# A nanobody against an alpha/beta hydrolase from Coprococcus eutactus

The surface this nanobody covered on its target, an alpha/beta hydrolase from Coprococcus eutactus, was a helical stretch and the loops beside it, where aromatic side chains lay among polar ones. All structures and outcomes here were computed, and no affinity was measured.

Target sequence: MQDVILVSIEYPNSYNYDVIRKRDLQTNPDSFLHFIVDNLIPYLEEIYSVNPENMTLTGHSLGGYWAYYALFHNDTIGKNTFTNYYIGSPSMWANTGGKFMSTYEDEYYNRTQTLNANVYVTVGADEDKNFIFSIENFYNDLQGRNYSGLNLTYEKIEGYDHNTVFKPSIKNTLLMFYKKDSE

Starting nanobody: QVQLVESGGGLVQAGASLRLSCAASGSISDGYNVILGWYRQAPGKQRELVAAITAKGTNTNYADSVKGRFTISRDRAKNMVYLQMNSLKPEDTAVYYCNFWIQEDGEPHESWGQGTQVTVSS

Structure prediction before any mutation:
Amino acid sequence: MQDVILVSIEYPNSYNYDVIRKRDLQTNPDSFLHFIVDNLIPYLEEIYSVNPENMTLTGHSLGGYWAYYALFHNDTIGKNTFTNYYIGSPSMWANTGGKFMSTYEDEYYNRTQTLNANVYVTVGADEDKNFIFSIENFYNDLQGRNYSGLNLTYEKIEGYDHNTVFKPSIKNTLLMFYKKDSE
Amino acid sequence: QVQLVESGGGLVQAGASLRLSCAASGSISDGYNVILGWYRQAPGKQRELVAAITAKGTNTNYADSVKGRFTISRDRAKNMVYLQMNSLKPEDTAVYYCNFWIQEDGEPHESWGQGTQVTVSS
């Protein structure tokens, strides 16, 4: 396992987490991506020695919706910062001002048929069946685009639900994207 | 609110074909937050999934017991969902229900039709 810096974005205790979470991940996903790319990453690069060619973005549930948003804006707002994505139990039901993730993906595809990314999508096998199907539907449609440069992997993890699947998924993400070549 | 009306049920002999139709009233988006499906319930049994289809009509899912025999399809312009049932068996006898599933603000919601009886005689 390579050395990895894990960064978790938290809010001050005085904030209403439900309101702020929805603002950043669903209502204004562009502003949150700007914050990460333009402010947070440069700050971390001043403090830590990071590999800019192997940056991973992770998100779960509504954060998974947002992680897809970031994927399809990596070439614009994201400034090609991220190479790898973990997208967990993504909330495909979510939209931004009536705009669903399929619209953002269509817009990306109309710009280019190249998507240089490694994407790992998971869901817990014990989650709601239609929620699982919604995730599989988007995954299958994305796979069917045949984007050049895209390494897209999906796993339905047995024995886990919406609240428990994040831990095994993040472990697999680290093993997948940060494995040492000599190991 | 989406309303669902099934039709096309009846009594048939084993080996026959039957096509069920489900008319949906109301607006159905093409979002990944919407799943349409057919369920069935035999006497004394729980309601079980038969087939599901995305709002766009691009992806389907089938119960193992009907794979290769049943085909779900969607006519988006007419707001219809169909179930083509071929090679019917007595164990397919059930009340068949059209289902609309939507998730909004994290909350799943379902609408069901009243059901249509399918009876397959040996």
């Amino acid at each position: 396992m390579q050395d990895v810096i894990l960064v978790s974005i938290e809010y001050p205790n005085s904030y209403n987490y439900d309101v702020i979470r929805k603002r950043d991940l669903q209502t204004n996903p562009d502003s949150f991506l700007h914050f990460i790319v333009d402010n947070l990453i440069p700050y971390l690069e001043e403090i830590y020695s990071v590999n800019p060619e192997n940056m991973t973005l992770t998100g779960h549930s509504l954060g998974g919706y947002w992680a897809y948003y970031a994927l399809f804006h990596n070439d614009t707002i994201g400034k090609n910062t991220f190479t790898n994505y973990y997208i967990g139990s993504p909330s495909m039901w979510a939209n931004t001002g009536g705009k669903f993730m399929s619209t953002y993906e269509d817009e990306y595809y109309n710009r280019t048929q190249t998507l240089n990314a490694n994407v790992y999508v998971t869901v817990g096998a014990d989650e709601d069946k239609n929620f699982i199907f919604s995730i599989e539907n988007f995954y299958n449609d994305l796979q069917g685009r045949n984007y050049s440069g895209l390494n897209l992997t999906y796993e339905k993890i047995e024995g886990y639900d919406h609240n428990t699947v994040f831990k095994p998924s993040i472990k697999n993400t680290l093993l997948m994207f940060y494995k040492k070549d000599s190991e | 609110q989406v309303q669902l009306v099934e039709s096309g049920g009846g009594l048939v002999q084993a080996g026959a074909s039957l096509r069920l139709s489900c008319a949906a009233s109301g607006s159905i988006s093409d979002g990944y937050n919407v799943i349409l499906g057919w369920y069935r319930q035999a006497p004394g049994k729980q309601r079980e999934l038969v087939a599901a289809i995305t709002a766009k009509g691009t992806n389907t899912n089938y119960a193992d017991s009907v794979k290769g025999r049943f085909t779900i399809s969607r006519d988006r312009a007419k707001n219809m969902v169909y179930l083509q049932m071929n090679s019917l068996k007595p164990e397919d006898t059930a009340v068949y229900y059209c289902n609309f599933w939507i998730q909004e603000d994290g909350e799943p919601h379902e609408s069901w039709g009243q059901g249509t009886q399918v009876t397959v005689s040996s």

Numbering is sequential along each chain and follows no antibody scheme. At the outset, the nanobody's CDR1 reached from target W93 and F100 to the helix carrying N130, F133, N137 and D141. CDR2 lay along that helix, and CDR3 met target W93, N130 and F131. Each candidate was a single edit to the best design so far.

## I35M

Binder I35, in CDR1, rested against target N130 and F133. Put simply, I35M made the nanobody stick less tightly in the prediction, and it was dropped. Methionine kept those neighbours and reached target S134, but binder T54 lost target F133 and binder W101 lost target F131. The longer, more flexible chain may have disturbed the fit around it.

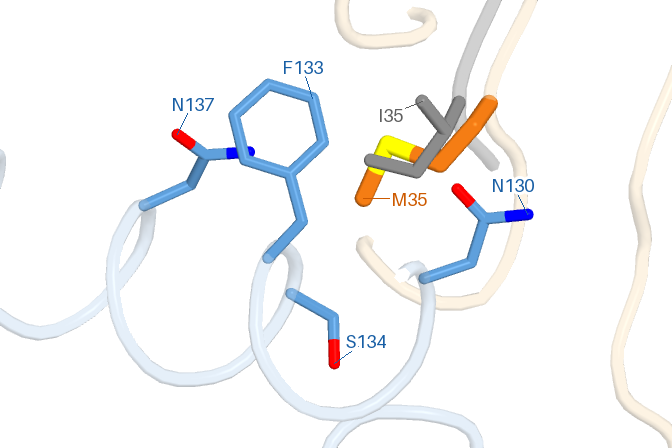
I35M, with the old side chain in gray, the new one in orange and target N130, F133, S134 and N137 in blue. These views use one predicted model apiece and draw its polar contacts as dashes; the text follows the consensus of the predictions, so the two can differ.

## N33I

Binder N33, also in CDR1, lay against the rings of target W93 and F100. With N33I, predicted affinity worsened sharply. The candidate could not be placed reliably on the target and was discarded. Aromatic neighbours might seem to invite a hydrophobic residue, but the site probably depended on asparagine's shape or polarity.

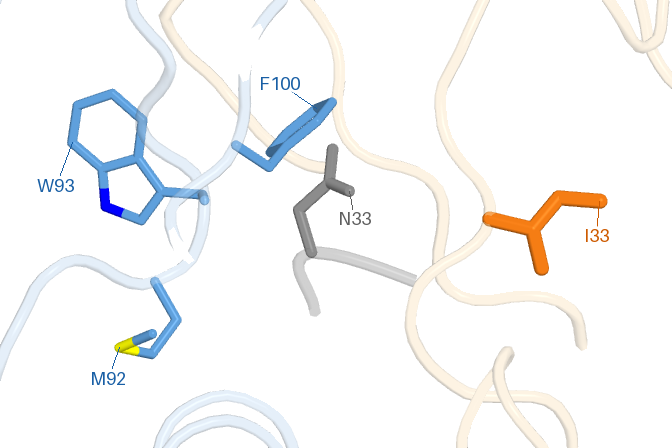
N33I laid onto the earlier design's pose, with target M92, W93 and F100.

## N61S

Binder N61, in CDR2, touched target F133. N61S appeared to have no real effect on predicted binding and was not kept. Serine still reached F133, suggesting that the amide was dispensable, although binder W101 lost touch with target F131.

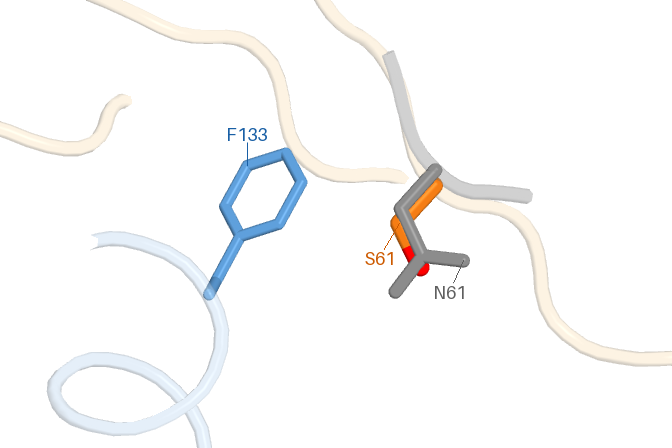
N61S beside target F133.

## N33R

This edit put a long, charged chain at binder N33, next to target W93 and F100. Relative to the best design so far, N33R greatly weakened the modelled association, so asparagine stayed. Arginine touched the same rings, and the contacts alone did not explain the loss. Its bulk or charge may have been hard to accommodate.

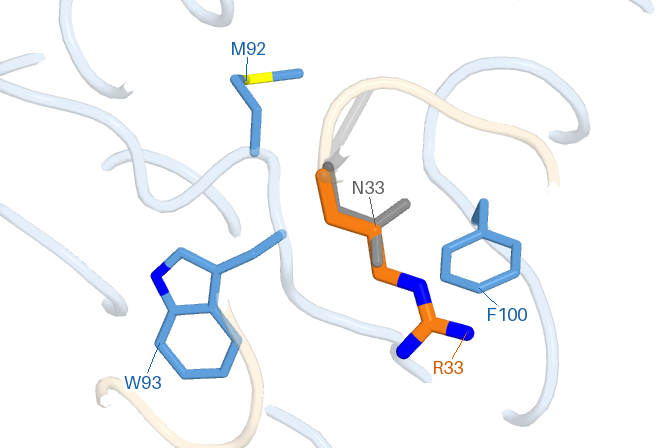
N33R with target M92, W93 and F100.

## E104L

Binder E104, in CDR3, had no lasting contact with the target. When E104L was made, predicted binding stayed put, and the edit was left out. Leucine found no steady partner either, which probably explained the indifference. A new contact between binder Y32 and target M92 brought no evident benefit.

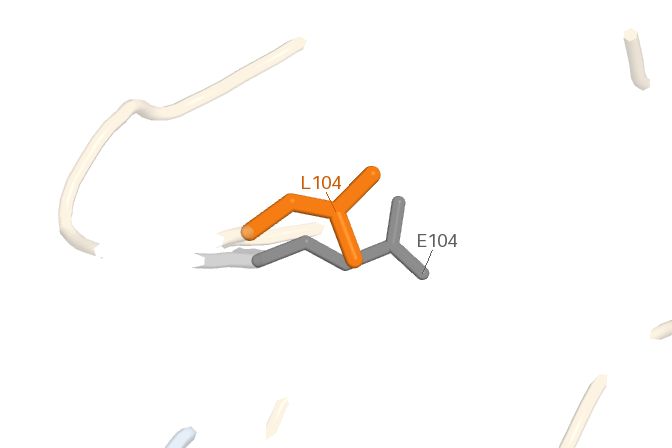
E104L, with no target residue close enough to be drawn.

## G106D

Binder G106, further along CDR3, only grazed target W93. Given G106D, the nanobody was expected to bind better, and this became the best design so far. The aspartate formed a salt bridge with target R21, while binder W101 gained contact and a hydrogen bond with target D128. The charge pair may have helped, but so might simply replacing a flexible glycine and steadying the loop.

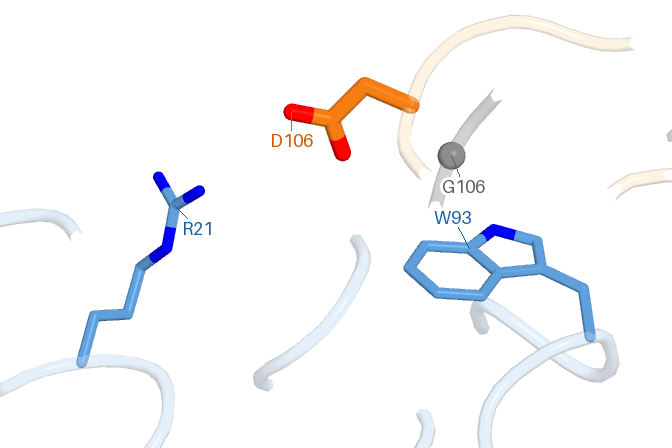
G106D with target R21 and W93.

## T54R

Binder T54, in CDR2, sat against target F133 and N137. In short, T54R tightened the predicted grip, and it was carried forward alongside G106D. Arginine gave up the threonine's contacts for a salt bridge with target D141. A long, positive side chain probably suited this acidic spot on the helix.

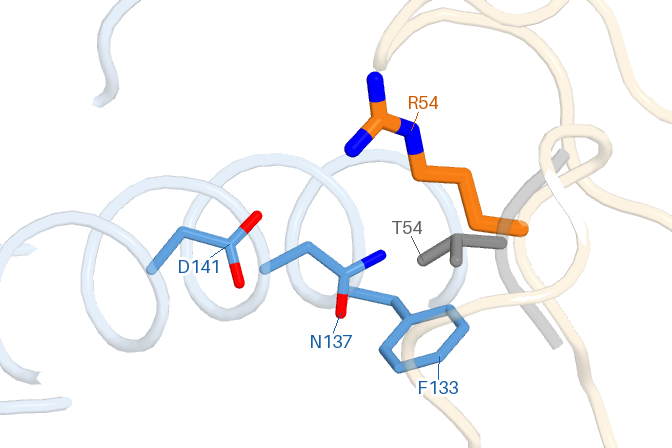
T54R with target F133, N137 and D141.

## N33L

Leucine is close to asparagine in shape but lacks the polar amide that binder N33 held near target W93 and F100. Computed affinity fell steeply with N33L. No dependable binding arrangement emerged, and the edit was rejected. Taken with isoleucine and arginine, this suggested that the position needed a compact, neutral, polar residue.

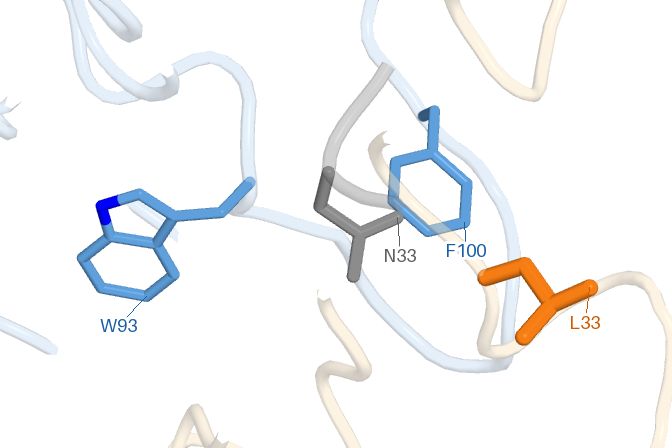
N33L laid onto the earlier design's pose, with target W93 and F100.

## Y32A

Binder Y32, in CDR1, nestled among target S102, N137, F138 and D141 and hydrogen-bonded to D141. Y32A appeared to impair predicted binding severely, so tyrosine stayed. The model no longer settled on a credible complex. Removing both ring and hydroxyl probably took away an anchor, though this edit could not separate their contributions.

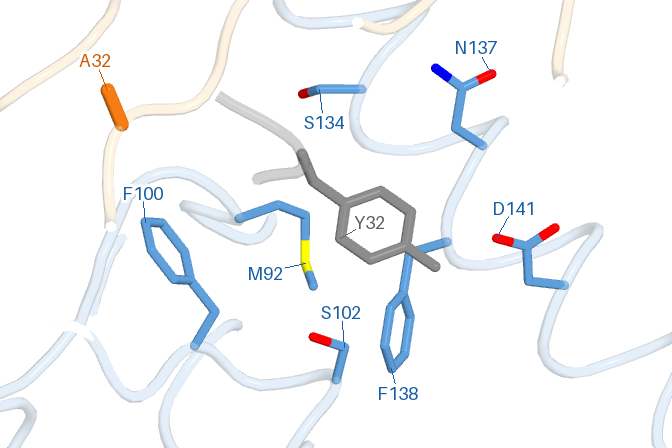
Y32A laid onto the earlier design's pose, with nearby target residues including S102, N137, F138 and D141.

## W101Q

Binder W101, in CDR3, lay against target D128, N130 and F131, with a hydrogen bond to D128. Against the best design so far, W101Q left the modelled association far weaker and was discarded. The nanobody's placement became uncertain. Glutamine can donate a hydrogen bond, but it presumably could not reproduce the indole's reach and broad face.

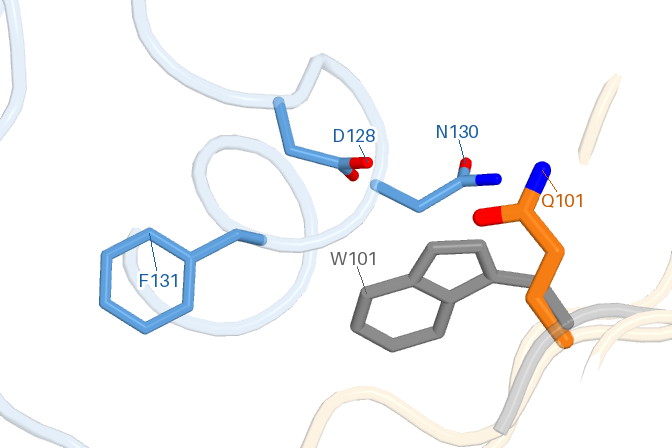
W101Q laid onto the earlier design's pose, with target D128, N130 and F131.

## W101F

This edit offered a smaller aromatic ring where binder W101 met target D128, N130 and F131. With W101F in place, predicted binding went far down, and tryptophan was retained. Again there was no trustworthy arrangement to inspect. The position seemed to need both the indole's size and its NH donor, a combination neither replacement supplied.

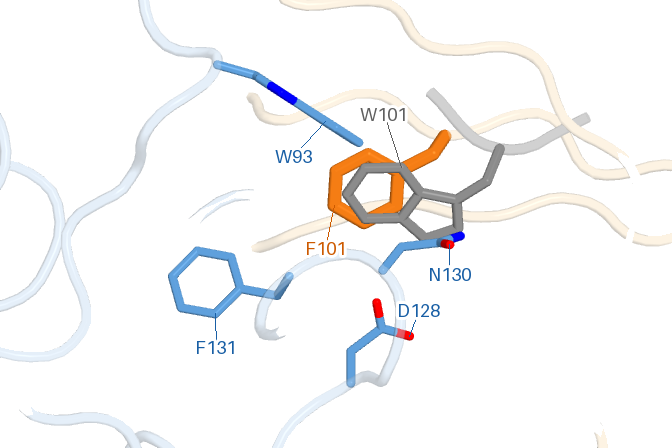
W101F with target W93, D128, N130 and F131.

## N59S

Binder N59, in CDR2, leaned on target N137 and hydrogen-bonded to target D141. Given N59S, the nanobody was predicted to bind worse, and the edit was dropped. Serine bonded to N137 instead, as did binder R54. Binder Y32 gained target F100 but lost N137 and its hydrogen bond to D141, while binder I35 lost a contact it had acquired with target S134. Serine was probably too short to sustain the network around D141.

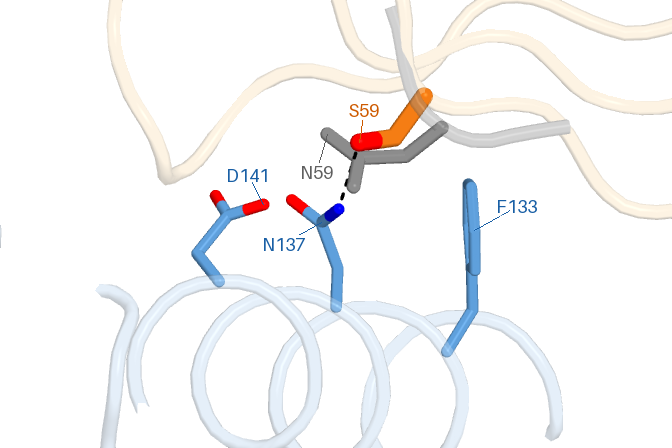
N59S with target F133, N137 and D141.

## A52R

Binder A52, in CDR2, presented its methyl group to target F133. Put simply, A52R made the modelled nanobody stick more tightly, and it joined G106D/T54R in the best design so far. Arginine lay along target K129 and F133 and hydrogen-bonded to N130 and the K129 backbone, although binder I35 lost target S134. Its long stem probably added packing while delivering donors to oxygens that alanine could not reach.

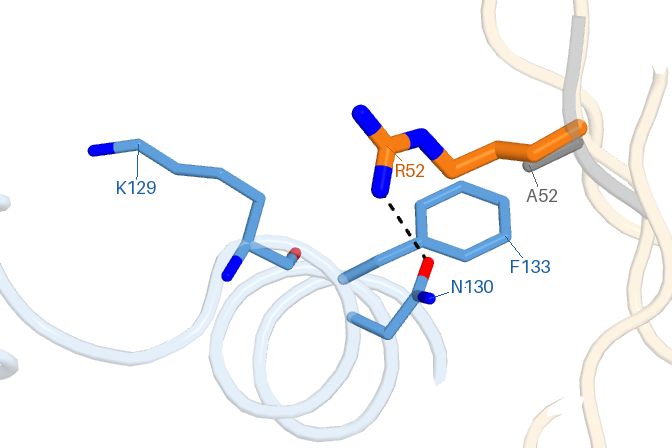
A52R with target K129, N130 and F133.

## D106I

Binder D106 formed the salt bridge with target R21. Predicted affinity was maintained with D106I, and aspartate stayed. Isoleucine lost the bridge and merely brushed target W93, so the charge pair was apparently not essential. The earlier gain may have owed more to replacing glycine.

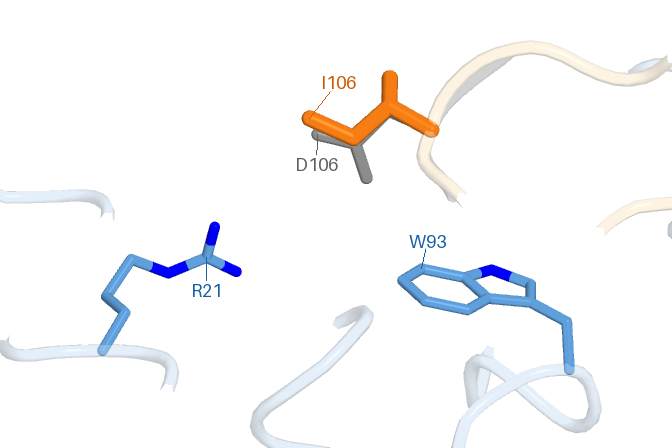
D106I with target R21 and W93.

## R52F

Binder R52 rested on target K129 and F133 and bonded to N130 and the K129 backbone. R52F appeared to damage predicted binding badly and was rejected. The candidate had no convincing position on the target. A rigid ring without donors probably could not follow arginine's path, even with F133 available as an aromatic partner.

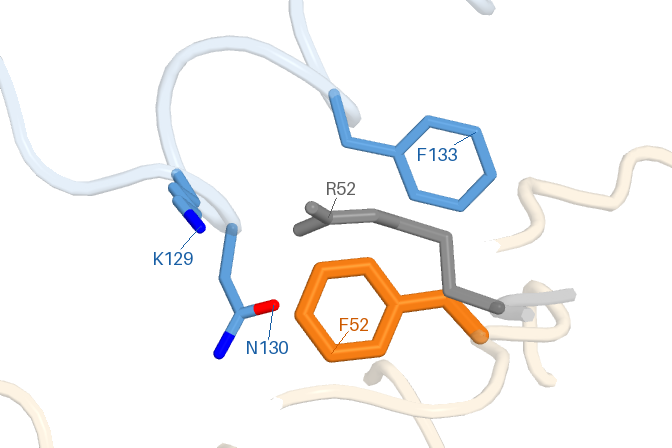
R52F with target K129, N130 and F133.

## R52D

This edit reversed the charge of binder R52, beside target K129, N130 and F133. Compared with the best design so far, R52D weakened the computed association drastically, so arginine stayed. The docking was again unreliable. Although a target lysine was nearby, arginine had bonded to its backbone, and a short carboxylate was likely a poor match for that oxygen.

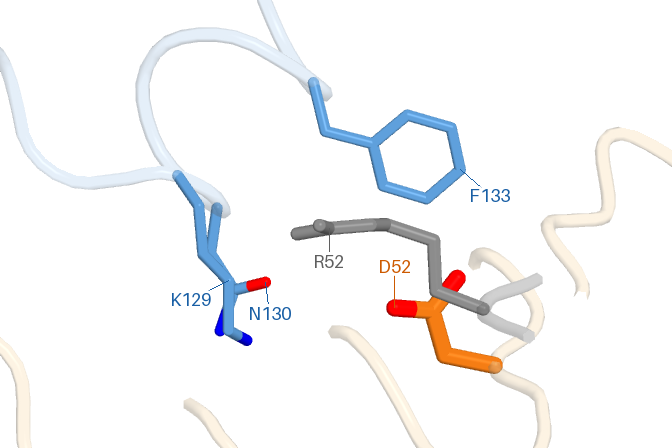
R52D with target K129, N130 and F133.

## D105L

Binder D105, in CDR3, made only glancing contact with target W93. When D105L was made, predicted binding held level, and the edit was not kept. Leucine also just skimmed W93, suggesting that the position was too peripheral for its chemistry to matter much.

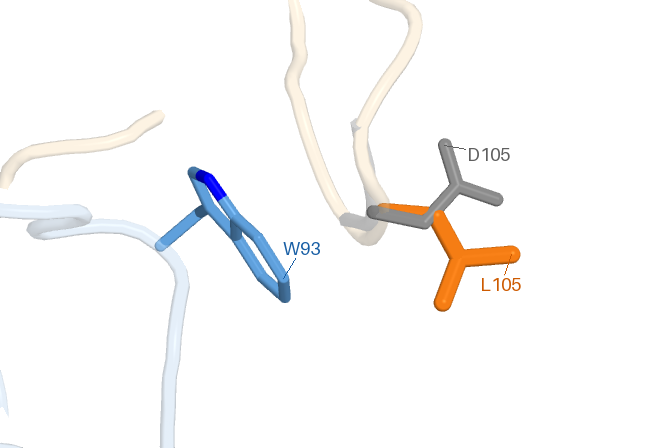
D105L beside target W93.

## A52R/T54R/G106D and what this target wants

The best design overall carried A52R/T54R/G106D. It was predicted to bind far better than the starting nanobody, with a confidently modelled interface.

Final nanobody: QVQLVESGGGLVQAGASLRLSCAASGSISDGYNVILGWYRQAPGKQRELVARIRAKGTNTNYADSVKGRFTISRDRAKNMVYLQMNSLKPEDTAVYYCNFWIQEDDEPHESWGQGTQVTVSS

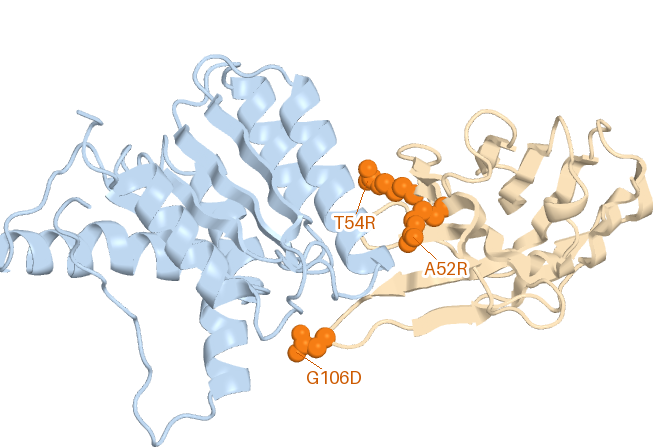
The whole final complex, with the target in pale blue, the binder in pale orange and the side chains that differ from the start as orange spheres.

The predictions favored a core of binder Y32 against target N137, F138 and D141, binder W101 against target D128, N130 and F131, and the compact, polar binder N33 beside target W93. Along the helix, they favored long, positive hydrogen-bond donors: binder R52 for target N130 and the K129 backbone, and binder R54 for target D141. They also preferred isoleucine to methionine at binder position 35, and asparagine to serine at 59.

Binder position 106 did better with aspartate than with glycine, but isoleucine served about as well, and positions 61, 104 and 105 tolerated the edits tried. On these predictions, the changes to avoid were shrinking binder Y32 or W101, putting a hydrophobic or long, charged residue at 33, and placing phenylalanine or aspartate at 52.